Biochemist: The target is a bacterial RelE/ParE family toxin from a type II toxin-antitoxin system.

Target sequence: MSYKIDITRSAQKTLASLDRQTRRRIEFAIDNLANEPRPDGCRKLSGVSNTWRIRVGHYRVLYTIKDHHLLVTVIELGHRREIYR

Starting minibinder, 92 residues: MSEEEYERTLRRLIREYAELLRRRGEVERAVRREPDLDPVDVAFLMRGAYLYAVDALEQLRAGRAEIVRTPIYRPSMRVALSLAAWLRRLLQ

How does this binder sit?

Structural biologist: All the structures and binding effects here are computed, not measured. Binder helix 2 lays Phe44 and Leu45 across the target's strands around Leu62, while binder Asp38, Asp41 and Arg47 form salt bridges nearby. Helix 4 covers a neighboring patch around target Thr73 and Ile75.

Biochemist: Let's compare each mutant with the parent sequence, meaning the best design so far. Take Gly48 to His with Pro75 to Leu. The glycine grazes target Glu76, and the proline rests on target Thr64 and Thr73. Better, worse or a tie?

Structural biologist: A predicted tie, so the parent sequence stays. Leu75 keeps the proline's partners. His48 reaches target Thr8, Ile75 and Glu76 and hydrogen-bonds to the Ile75 backbone. Losses elsewhere, including binder Val79's contact with that isoleucine, may offset the gains.

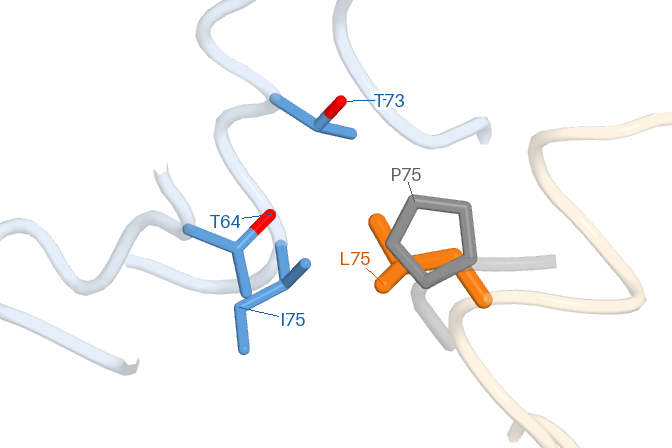
Pro75 to Leu beside target Thr64, Thr73 and Ile75, with the old side chain gray, the new one orange and target residues blue. The close-ups each come from a single predicted structure, whose polar contacts are dashed; some don't hold up in repeat predictions, and the text doesn't count them.

Biochemist: Arg24, in helix 1, has no stable target contact, while Val79, in helix 4, sits against target Ile75. What happens to binding with Arg24 to Ser plus Val79 to Ala?

Structural biologist: It likely falls sharply. Ala79 hardly reaches target Ile75, and binder Arg47 and Ser82 lose their hydrogen bonds to the target backbone. Alanine may leave a hydrophobic gap, though Ser24 could share the blame.

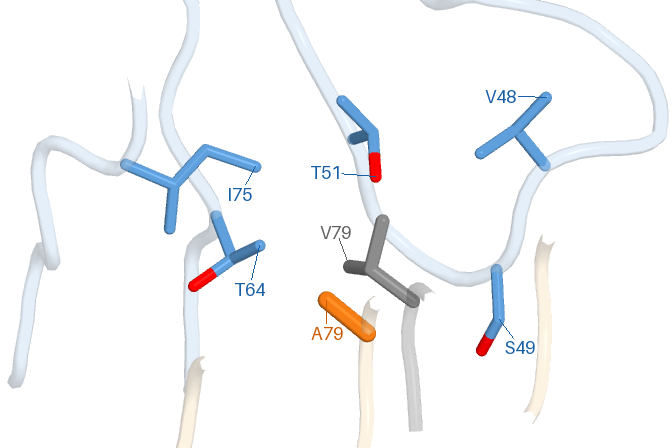
Val79 to Ala near target Val48, Thr64 and Ile75.

Biochemist: After Val79 to Ile alone, enlarging that contact point for target Ile75, how well does the binder bind?

Structural biologist: Less well than before, by prediction. Ile79 keeps target Ile75 and adds Thr64, but binder Pro75 loses that threonine and binder Ser82 loses its hydrogen bond to target Ser49. The extra bulk may nudge helix 4 out of place.

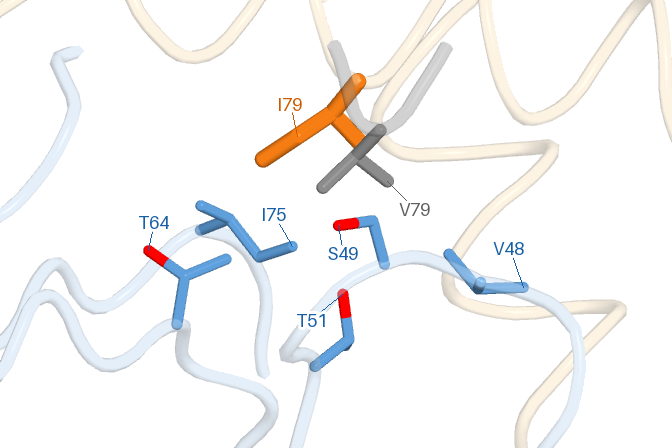
Val79 to Ile near target Ser49, Thr64 and Ile75.

Biochemist: Binder Phe44 touches target Arg60, Leu62, Glu76, Gly78, His79, Arg80 and Ile83. What does Phe44 to Ile do to binding?

Structural biologist: It greatly strengthens predicted binding, and this mutant becomes the parent sequence. Ile44 trades target His79, Arg80 and Ile83 for Leu77 and Glu82, keeping the rest. Binder Val40 now meets target Ile83, and binder Pro35 gains a backbone hydrogen bond to target Arg43. A smaller, branched side chain may let helix 2 settle more comfortably.

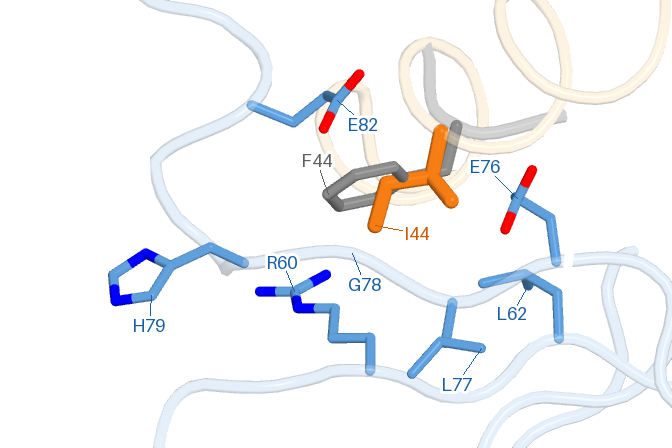
Phe44 to Ile among target Arg60, Leu62, Glu76, Leu77 and Glu82.

Biochemist: Next door, binder Leu45 leans on target Leu62. What happens when the binder carries Leu45 to Tyr?

Structural biologist: Binding is expected to deteriorate. The tyrosine keeps target Leu62 and adds Val48, Thr51 and Ile75, but the binder's loop residues Pro35 and Leu37 lose their holds on target Arg43 and Leu45. Accommodating the ring may displace that loop.

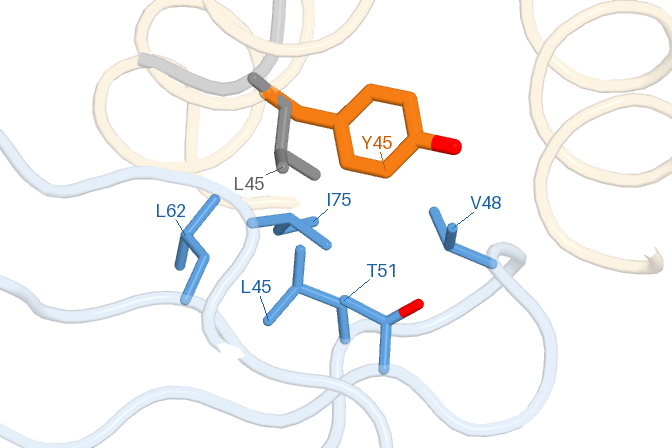
Binder Leu45 to Tyr beside target Val48, Thr51, Leu62 and Ile75.

Biochemist: Judge Val40 to Asp with Asp55 to Glu, both in helix 2. The valine touches target Arg60, Arg80 and Ile83, and the aspartate pairs with target Lys13. Does binding drop?

Structural biologist: Yes, modelled binding drops. Glu55 keeps the lysine, while Asp40 forms salt bridges with both arginines and a hydrogen bond to target Tyr84, but leaves Ile83. Stripping water from a carboxylate may cost more than those bonds repay, although neither mutation is isolated.

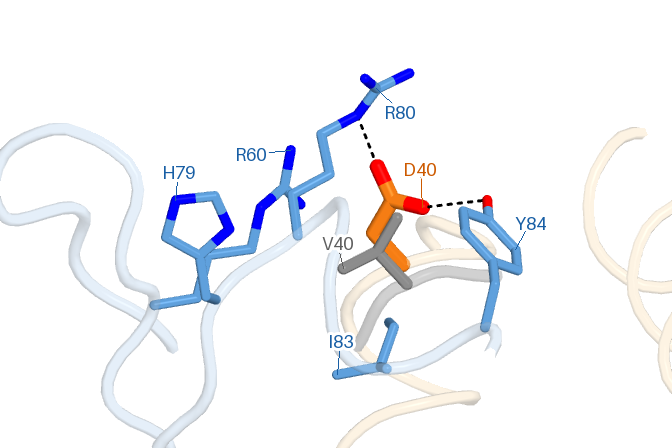
Val40 to Asp near target Arg60, Arg80, Ile83 and Tyr84.

Biochemist: Binder Ala43 contacts target Glu82 and Ile83. Binder Arg47 pairs with that glutamate and hydrogen-bonds to the target's Leu77 backbone. Is Ala43 to Ser with Arg47 to Asn better, worse or a tie?

Structural biologist: Worse, in the prediction. Ser43 holds no lasting contact, and Asn47 only brushes target Tyr84. Short, neutral asparagine probably cannot replace arginine's reach and charge, and the lost alanine packing may matter too.

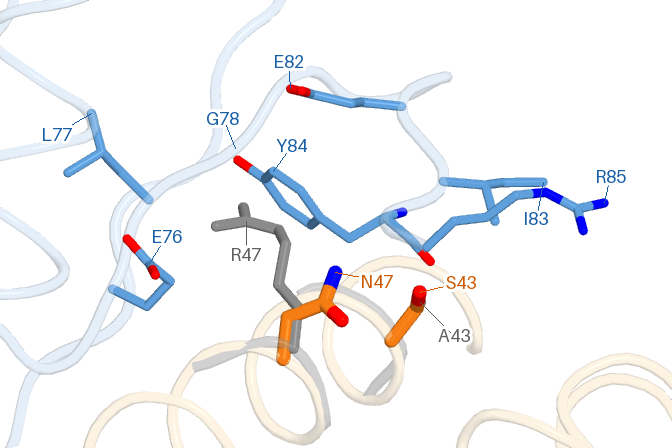
Arg47 to Asn and Ala43 to Ser near target Leu77, Glu82, Ile83 and Tyr84.

Biochemist: Binder Leu45 still rests on target Leu62, and binder Leu51 skims target Ser10. What happens to binding with Leu45 to Phe plus Leu51 to Phe?

Structural biologist: It is predicted to go down. Phe51 remains marginal. Phe45 gains the same partners as the tyrosine, and the binder's loop loses the same contacts. That suggests aromatic bulk suits position 45 poorly, though Phe51 may contribute.

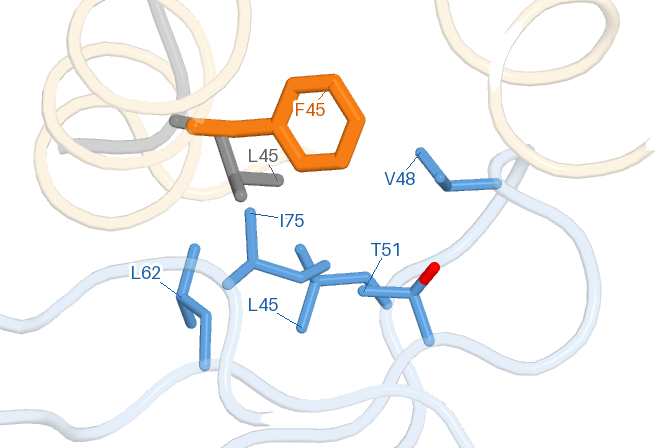
Binder Leu45 to Phe beside target Val48, Thr51, Leu62 and Ile75.

Biochemist: Leu21, in helix 1, has no regular target partner, and Trp86, in helix 4, lies against the target's loop at Gly47. After Leu21 to Asp and Trp86 to Leu, how well does the binder bind?

Structural biologist: Better than before, as computed, so both join the parent sequence. Asp21 shows no consistent contact here, and Leu86 only skirts target Ser46 to Val48. Binder Leu45 gains target Thr51, while some other helix 2 contacts fade. The contacts don't explain the improvement or show which mutation supplies it.

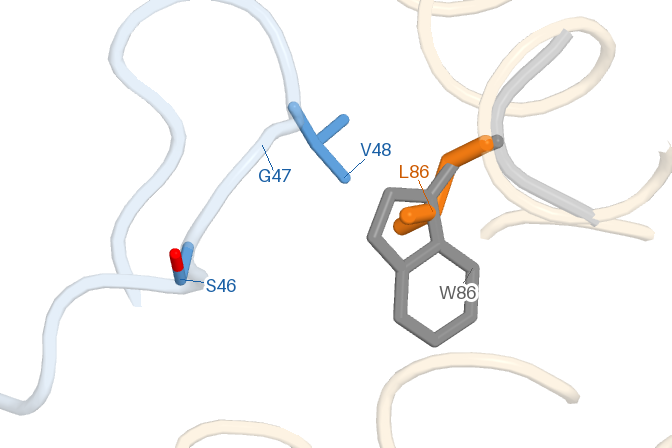
Trp86 to Leu beside target Ser46, Gly47 and Val48.

Biochemist: Binder Gly48 lies just within reach of target Ser10 and Glu76, and binder Val79 meets target Ile75. What does Gly48 to His with Val79 to Thr do?

Structural biologist: Nothing notable; predicted binding holds steady, and neither is kept. His48 contacts target Thr8 and hydrogen-bonds to Glu76 and the Ile75 backbone, while Thr79 loosens against that isoleucine. A gain may cancel a loss, or both mutations may matter little.

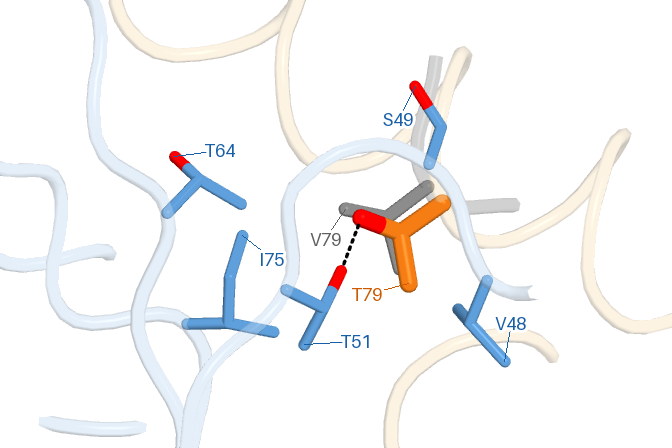
Val79 to Thr near target Val48, Thr51, Thr64 and Ile75.

Biochemist: Arg78, in helix 4, sits near another positive charge, target Lys66. What happens when the binder carries Arg78 to Gln?

Structural biologist: Binding is expected to stay level, so the arginine remains. Gln78 removes the like-charge pairing but scarcely meets target Ser49 or Lys66. Perhaps water already screens the repulsion.

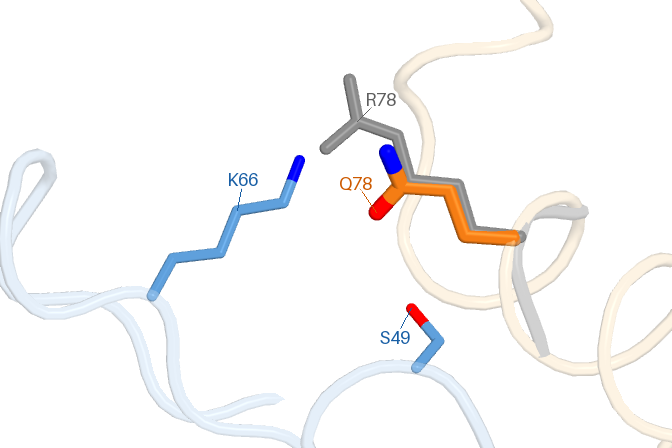
Arg78 to Gln near target Ser49 and Lys66.

Biochemist: Judge Pro75 to Asp, where the proline now rests on target Thr73. Does binding drop?

Structural biologist: No, predicted binding climbs, and Asp75 enters the parent sequence. It stays against target Thr73, hydrogen-bonds to it and forms a salt bridge with target Lys66. Binder Ile72 also gains target Ile7, Thr8 and Thr73. A carboxylate probably complements this polar patch in a way proline and leucine cannot.

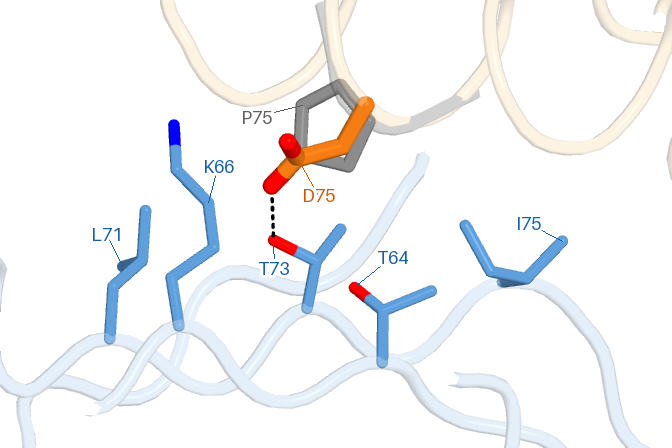
Pro75 to Asp beside target Thr64, Lys66 and Thr73.

Biochemist: In the binder's loop, Pro35 hydrogen-bonds through its backbone to target Arg43. Is Pro35 to Gln better, worse or a tie?

Structural biologist: A computed tie, so proline stays. Glutamine makes the same bond, which presumably depends little on the side chain.

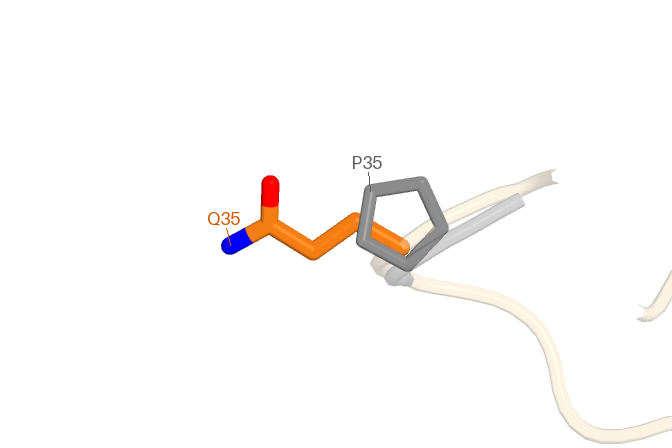
Pro35 to Gln, with no target residue close enough to be drawn.

Biochemist: Its neighbor Asp36 has only glancing contact with target Arg43, Lys44 and Ser46. What happens to binding in the Asp36 to Thr mutant?

Structural biologist: It stays put in the prediction, and the parent sequence is unchanged. Thr36 settles against target Ser46, apparently too peripheral a contact to matter.

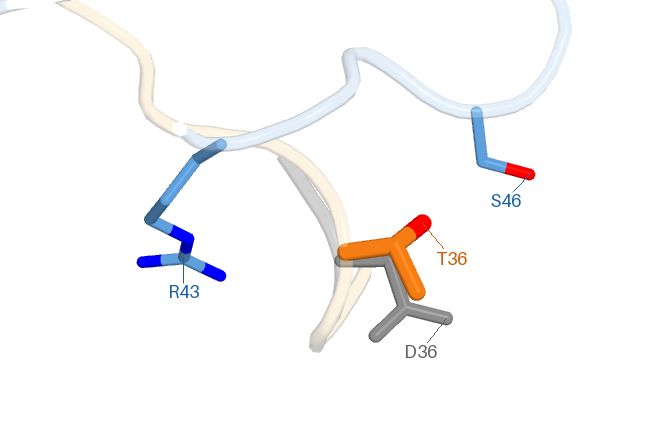
Asp36 to Thr near target Arg43 and Ser46.

Biochemist: Binder Leu37 nestles against target Leu45. After Leu37 to Trp, how well does the binder bind?

Structural biologist: About as well as before, as modelled, so leucine is retained. Trp37 keeps that contact and hydrogen-bonds to the target's Ser46 backbone, while binder Arg74 approaches the like-charged target Lys66. The new bond may merely replace one to water.

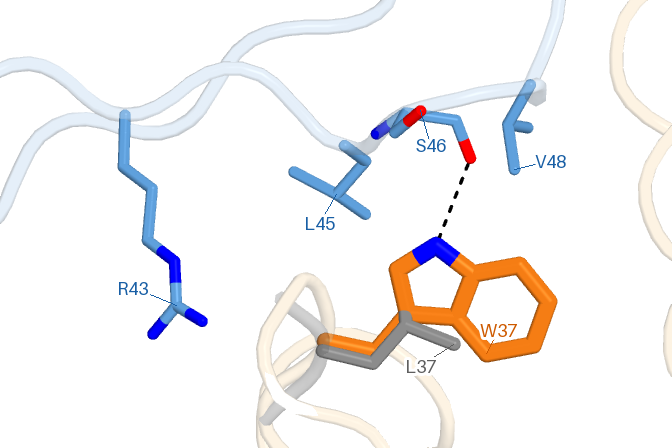
Leu37 to Trp beside target Arg43, Leu45, Ser46 and Val48.

Biochemist: Ala85, in helix 4, makes no sustained contact with the target. What does Ala85 to Arg do?

Structural biologist: Nothing notable; computed binding holds steady, and alanine stays. The arginine finds no stable partner either, probably because this position lies outside the interface.

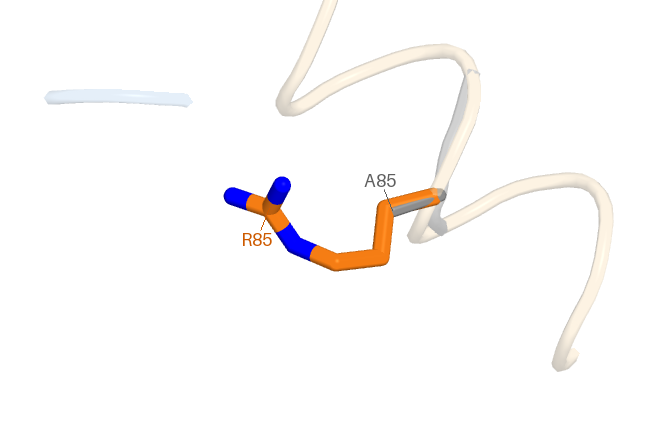
Ala85 to Arg, with no target residue near enough to be drawn.

Biochemist: Which design comes out best overall?

Structural biologist: The one carrying Leu21 to Asp, Phe44 to Ile, Pro75 to Asp and Trp86 to Leu. It is predicted to bind far better than the start, with a confidently modelled interface. In this complex, binder Asp21 forms a salt bridge with target Arg85, a tentative contact since it is not evident when that mutation first appears.

Final sequence: MSEEEYERTLRRLIREYAELDRRRGEVERAVRREPDLDPVDVAILMRGAYLYAVDALEQLRAGRAEIVRTPIYRDSMRVALSLAALLRRLLQ

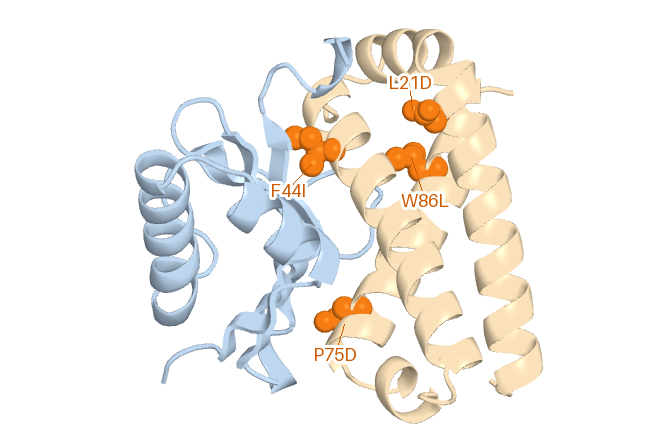
The whole final complex, with the target pale blue, the binder pale orange and side chains that differ from the start as orange spheres.

Biochemist: So what does this target want from a binder?

Structural biologist: The predictions favor medium-sized aliphatic side chains against the target's strands: isoleucine at binder position 44, leucine at 45 and valine at 79, with Val40 and Ala43 alongside. Around these they favor complementary charges, with binder Asp38 and Asp41 facing target Arg60, binder Arg47 reaching target Glu76 and Glu82, and binder Asp75 meeting target Lys66. Binder Asp21 and Leu86 are supported only as a pair, while positions 35 to 37, 78 and 85 tolerate the mutations tried.

They disfavor aromatic rings at binder positions 44 and 45 and isoleucine at 79. Paired mutations also caution against alanine at 79, aspartate at 40, and short polar residues at 43 and 47. Extra contacts alone do not ensure better predicted binding, especially when they come at the expense of neighboring ones.